Engineer: The target is a barstar (barnase inhibitor) domain-containing protein from Snodgrassella.

Target sequence: MELKTITLDLSNIKDLDSLYNELSLLFGFPDFCGKNVNALIDCMSGVRFPEEGMTKVNICRDECFMLEIKGLCDAPNEIKNTIIFVIECVNERYLIDKMNPAFLLHLIR

Starting nanobody, numbered sequentially: EVQLVESGGGLVQAGESLRLSCAASGSISGANSVGWYRQPPGKQREGVAAIFSGGGPGYAESVKGRFAISKANAKNTVYLQMNSLRPEDTAVYYCKVRIHIKSYWGQGTQVTVSS

Analyst: All structures and outcomes here are computed predictions, untested by experiment.

Engineer: How does Y59Q+I101M stack up against the starting binder?

Analyst: Far behind in predicted binding. In the binder's CDR3, Ile101 rests against target Ser45, Phe49, Tyr94 and Asp97. Methionine covers similar ground, but the backbone hydrogen bonds from binder 101 to target Asp97 and binder His100 to target Arg93 disappear, suggesting a less securely seated loop. Position 59, in CDR2, only grazes the target either way.

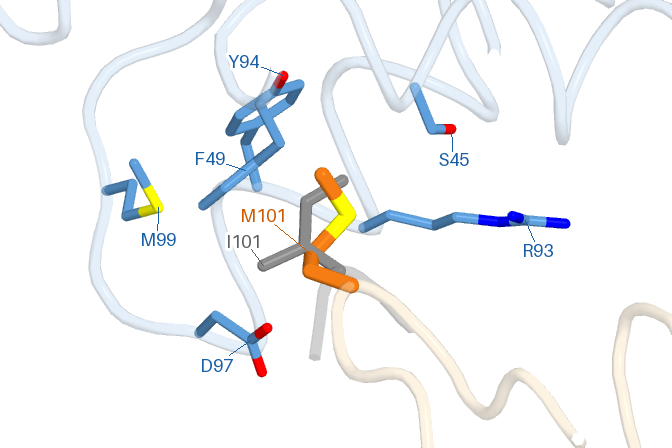
I101M beside target Phe49, Tyr94 and Asp97, with the old side chain gray, the new orange and the target blue. Only one of the repeated predictions is pictured each time, with dashes for its possible hydrogen bonds; a bond that most other predictions lack is treated as absent in the text.

Engineer: Does N32L+Y59R+H100S improve or spoil binding?

Analyst: It is predicted to spoil it badly. Leu32 in CDR1 keeps asparagine's contact with target Arg93, and Arg59 stays peripheral. Ser100 loses histidine's backbone bond to target Arg93 and its packing on Ile96, the likeliest cost.

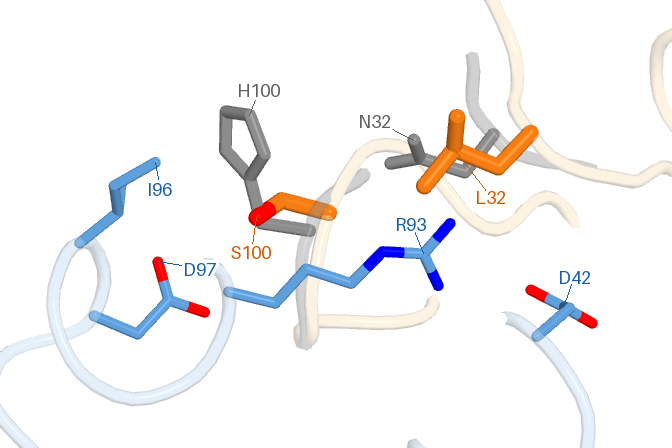
H100S and N32L near target Arg93 and Ile96.

Engineer: Is N32D+Y59R+R98H better, worse or a tie?

Analyst: Far worse in the prediction, with no reliable placement of the binder. The parent's Arg98, in CDR3, forms salt bridges with target Asp42 and Glu52. Shorter, mostly neutral histidine probably cannot replace it, though there are no new contacts to judge by.

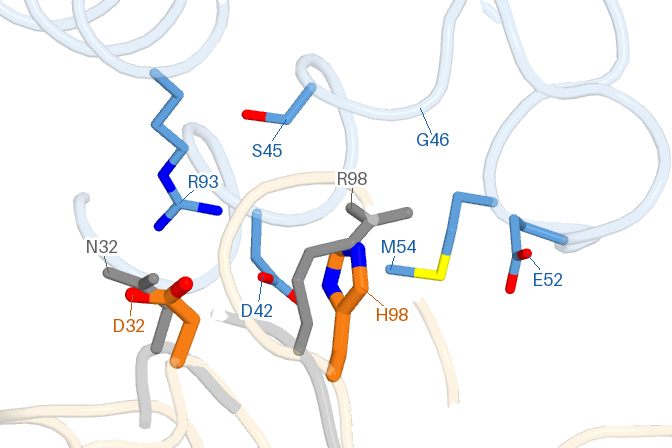
R98H and N32D near target Asp42, Glu52 and Arg93.

Engineer: Does R98Y+H100N+I101R make the binder less sticky?

Analyst: Yes, it is modelled as less sticky. Tyr98 hydrogen-bonds to target Ser45 but cannot form arginine's salt bridges. Asn100 hardly reaches the target, and Arg101 leaves target Phe49 and Tyr94 for the area around Glu92. Binder Lys96 also loses its bridge to target Glu52.

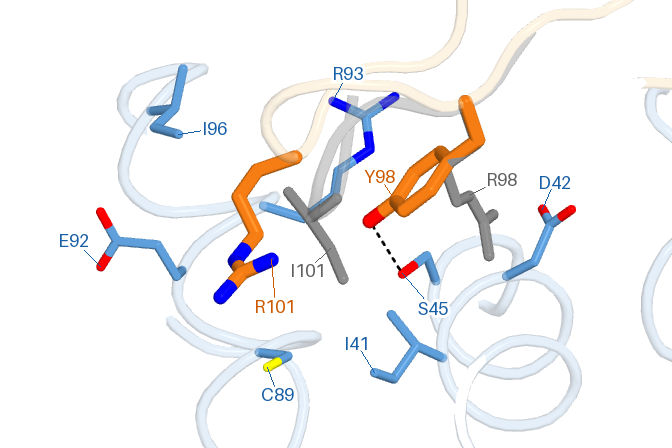
I101R and R98Y near target Ser45, Glu92 and Arg93, with the old binder laid onto the new pose.

Engineer: Where does G54V+G58F+H100K stand against the parent?

Analyst: Behind it in predicted binding. Replacing small CDR2 glycines puts Val54 against target Phe32, Ala39 and Asp42, and Phe58 against target Pro30. But the binder shifts, Lys100 finds no stable partner, and binder Ser33 loses its hydrogen bond to target Asp42. The added bulk may displace a better arrangement.

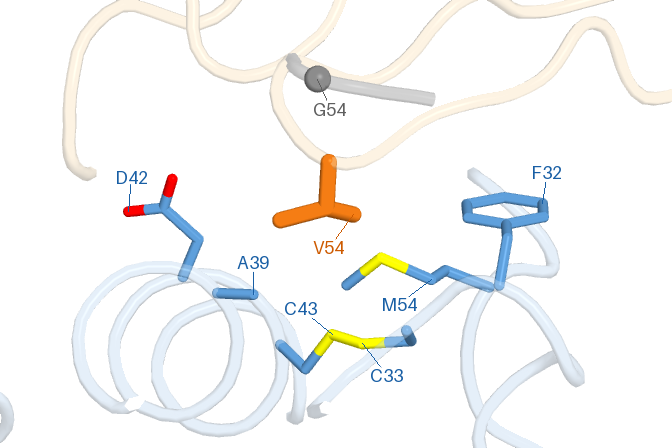
G54V near target Phe32, Ala39 and Asp42, with the old binder laid onto the new pose.

Engineer: Does K96A+I101K help or harm binding?

Analyst: The prediction is severe harm, with no trustworthy bound arrangement. Ala96 cannot make lysine's salt bridge to target Glu52, and Lys101 puts a charge where isoleucine meets the target's aromatic rings. Either could be responsible.

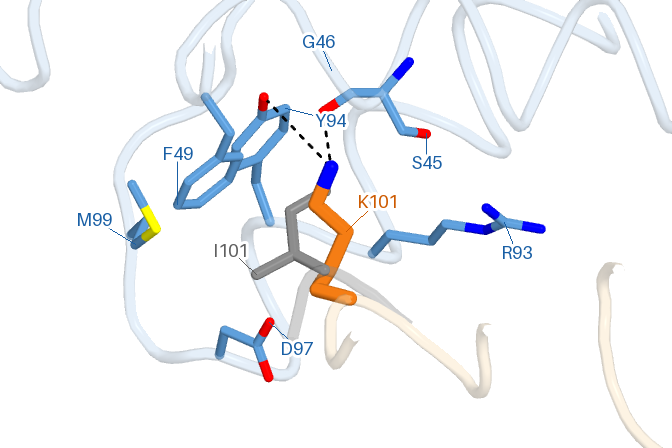
I101K near target Phe49, Tyr94 and Asp97.

Engineer: How would you tag I99F+I101V: better, worse or tie?

Analyst: Better, as predicted, so it becomes the parent. Val101 keeps target Phe49, Tyr94 and the backbone bond to Asp97, trading Ser45 for Arg93. Binder His100 now also packs against target Arg93. Position 99 only brushes target Asp97 either way, so a snugger fit of the smaller valine is plausible, though not isolated.

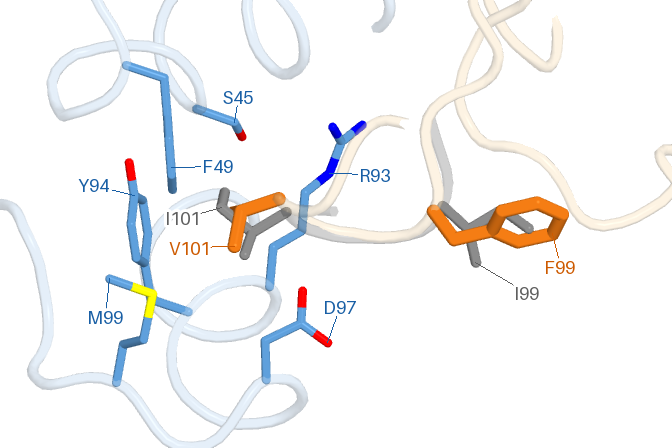
I101V and I99F near target Phe49, Arg93, Tyr94 and Asp97.

Engineer: Is the binder less sticky with S33K+F99Y?

Analyst: Yes, much less in the model. Lys33 replaces serine's hydrogen bond to target Asp42 with a salt bridge, Tyr99 stays marginal, and binder Phe52 loses target Asn38. The contacts do not readily explain so large a drop.

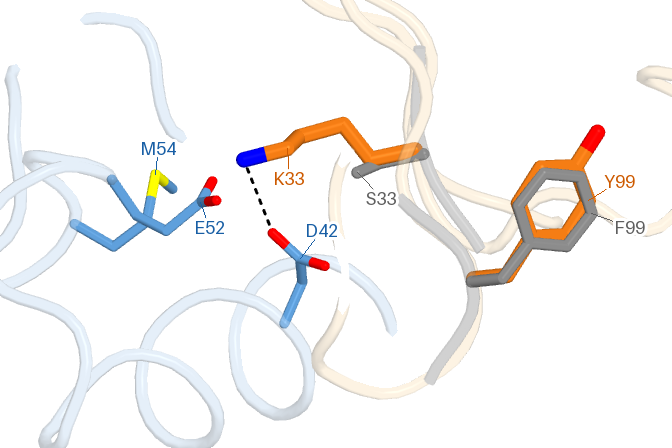
S33K and F99Y with target Asp42, Glu52 and Met54.

Engineer: How does S53Y+G58M+V101W compare with the parent?

Analyst: Far behind in the prediction, which finds no dependable pose. Every mutation adds bulk: at CDR2 Ser53, whose backbone bonds to target Asn38, at Gly58 beside target Phe32, and at Val101. Tryptophan may be too large for valine's site.

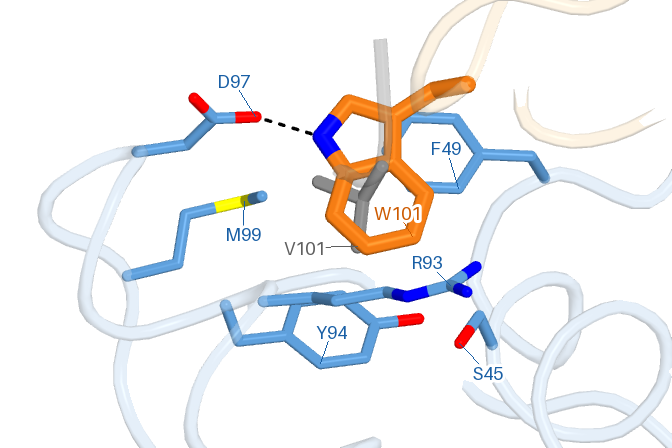
V101W near target Phe49, Arg93 and Tyr94.

Engineer: Does S53E+G56E+K102I improve or spoil binding?

Analyst: It is predicted to improve it, and all three mutations carry forward. Glu53 keeps the backbone bond to target Asn38 and adds a salt bridge to Arg93. Glu56 hydrogen-bonds to target Asn36, where glycine had no stable contact. Ile102 gives up lysine's contacts with target Asp97 to lie against Phe49. Each suits its new partner chemically, so the credit cannot be divided.

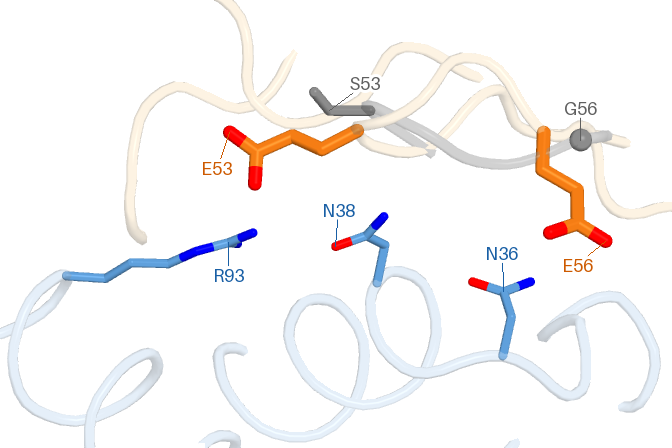
S53E and G56E with target Asn36, Asn38 and Arg93.

Engineer: Better, worse or tie for N32S+F52L+R98I?

Analyst: Far worse by prediction. Ile98 cannot pair with target Asp42 and Glu52, probably the main loss. Leu52 misses the target Asn38 contact that phenylalanine makes, Ser32 only skims target Arg93, and binder Ser33 loses its bond to target Asp42.

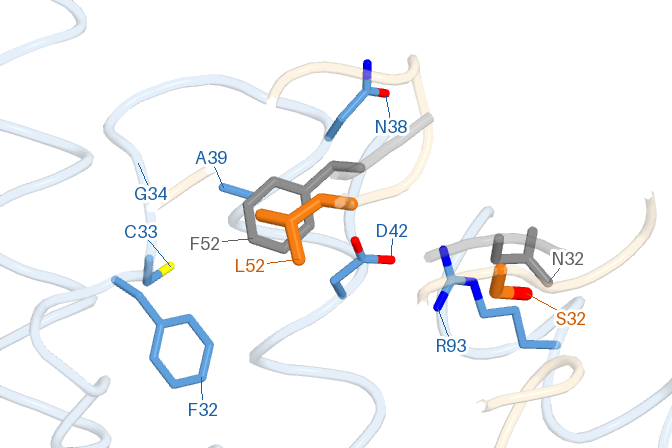
F52L and N32S near target Asn38, Asp42 and Arg93.

Engineer: Does G58D+Y59R+V101S reduce stickiness?

Analyst: Yes, the candidate is expected to be less sticky. Ser101 hydrogen-bonds to target Asp97 but loses Phe49, suggesting that polar bonding does not replace nonpolar packing here. Asp58 meets target Phe32, Arg59 remains marginal, and binder Lys96 loses its bridge to target Glu52.

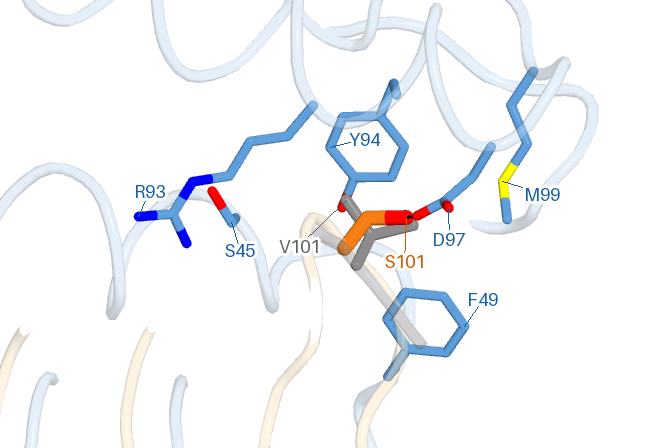
V101S near target Phe49, Tyr94 and Asp97.

Engineer: How does A50V+F52H stack up?

Analyst: Roughly level in predicted binding, so the parent stays. In CDR2, Val50 touches target Phe32 as alanine does. His52 keeps the ring's packing on target Asn38, Ala39 and Asp42, adding hydrogen bonds to Asp42 and the Gly34 backbone. Losing the bridge from binder Glu53 to target Arg93 may offset that.

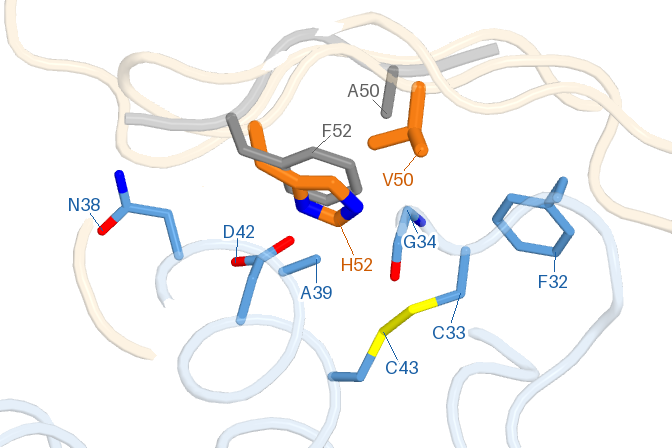
F52H and A50V near target Phe32, Gly34 and Asp42.

Engineer: Does N32S+P57K+R98K help or harm?

Analyst: It helps predicted binding and becomes the parent. Lys98 retains arginine's bridges to target Asp42 and Glu52 and adds a hydrogen bond to Ser45, so the slimmer cation may fit better. Binder Glu56 now bonds to target Asn38, while binder Glu53 loses its backbone bond there. Ser32 has little target contact and Lys57 none that lasts, but indirect effects remain possible.

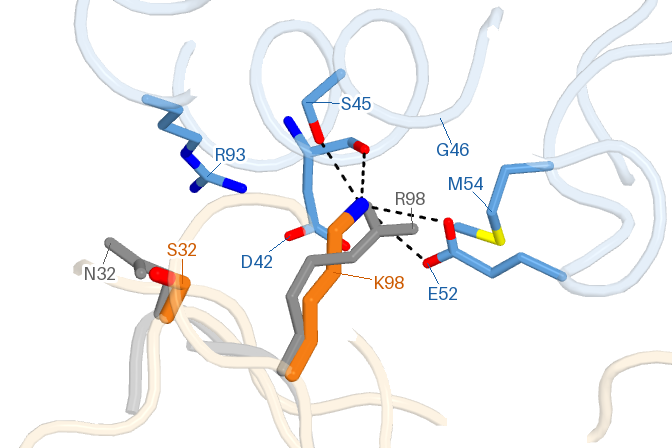
R98K and N32S near target Asp42, Ser45 and Glu52.

Engineer: Which tag fits E56S+G58V+Y59N: better, worse or tie?

Analyst: Worse, in the model. Ser56 seems too short to maintain glutamate's hold on target Asn36 and Asn38. Val58 gains packing on target Phe32 and Lys35, and Asn59 stays peripheral, but binder Lys98 loses its bridge to target Asp42.

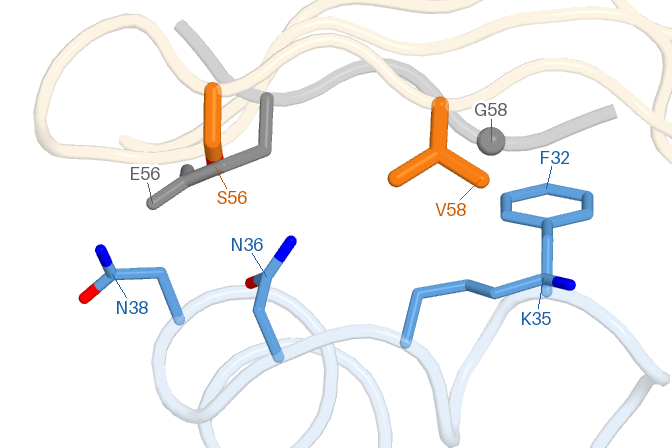
E56S and G58V near target Phe32, Lys35, Asn36 and Asn38.

Engineer: Is H100D+V101Q less sticky than the parent?

Analyst: Yes, far less by prediction. Asp100 loses the backbone bond to target Arg93 and sits near target Asp97, where like charges probably repel. Gln101 hydrogen-bonds to target Ser45 and Tyr94 but abandons Phe49. Binder Lys98 also loses its bonds to target Asp42.

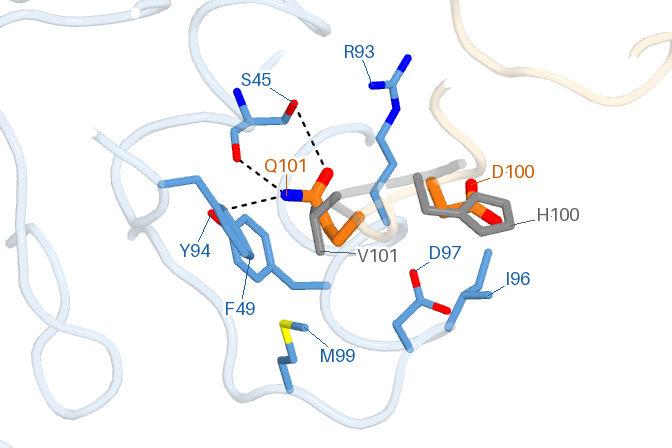
V101Q and H100D near target Ser45, Tyr94 and Asp97.

Engineer: Where does S32F+G58S stand?

Analyst: Far behind in computed binding. Both gain contacts: Phe32 against target Ile41, Asp42 and Arg93, and Ser58 with the backbone of target Phe32 and Gly34. Meanwhile binder Glu61 loses its backbone bond to target Asp31, and binder Glu56 its packing on target Asn38. Crowding is possible, but the contacts leave the size of the drop unexplained.

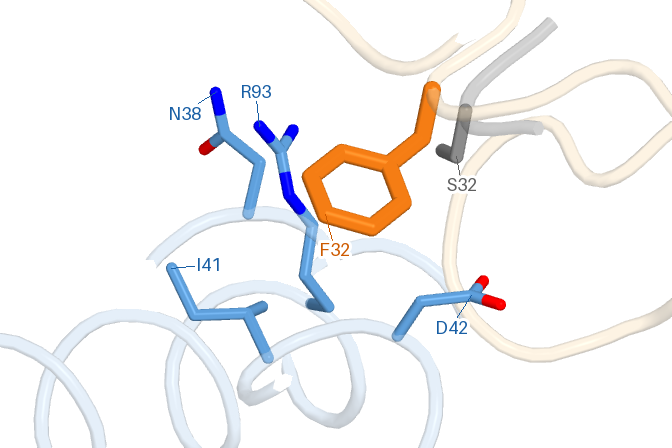
S32F near target Ile41, Asp42 and Arg93.

Engineer: Does E53Y+H100K+V101M improve or spoil binding?

Analyst: It is predicted to spoil it greatly. Tyr53 regains a backbone bond to target Asn38 but forfeits the Arg93 salt bridge. Lys100 loses target Ile96 and Asp97, and binder Glu56 lets go of target Asn38. Met101 again packs without the backbone bond to target Asp97, hinting that a flexible chain seats the loop poorly.

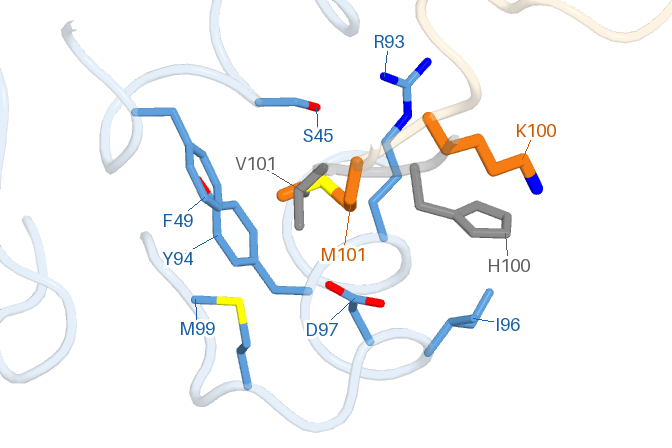
V101M and H100K near target Arg93, Ile96 and Asp97.

Engineer: Which design is best overall, and what does this target want?

Analyst: The best combines N32S+S53E+G56E+P57K+R98K+I99F+I101V+K102I. It is predicted to bind far better than the start, with a confidently modelled interface.

Final sequence: EVQLVESGGGLVQAGESLRLSCAASGSISGASSVGWYRQPPGKQREGVAAIFEGGEKGYAESVKGRFAISKANAKNTVYLQMNSLRPEDTAVYYCKVKFHVISYWGQGTQVTVSS

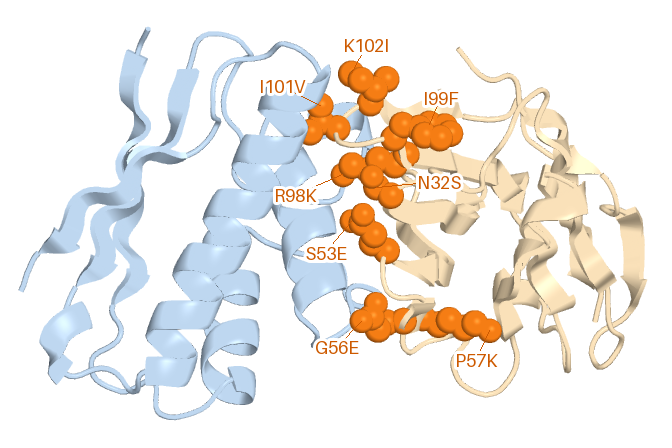
The final complex, with the target pale blue, the binder pale orange and side chains that differ from the start as orange spheres.

The predictions favor positive charges at binder 96, facing target Glu52, and at 98, bridging target Asp42 and Glu52. They favor histidine at 100 against target Arg93 and Ile96, and a compact, branched, nonpolar residue at 101 that touches target Phe49 and Tyr94 while its backbone bonds to Asp97. Isoleucine at 102 adds packing on target Phe49.

In CDR2 they favor a ring at 52 over target Asn38, Ala39 and Asp42, and glutamates at 53 and 56 for target Arg93 and the Asn36 and Asn38 pair. Binder Ser33 bonds to target Asp42, while framework Tyr37 and Glu61 hold target Phe32 and Asp31.

Because mutations come in groups, individual preferences are inferences. The predictions argue against removing the charge at 96 or 98, replacing His100, putting long, bulky or polar side chains at 101, and enlarging Gly54 or Gly58. Extra contacts often bring no predicted gain when existing salt bridges or backbone bonds are lost.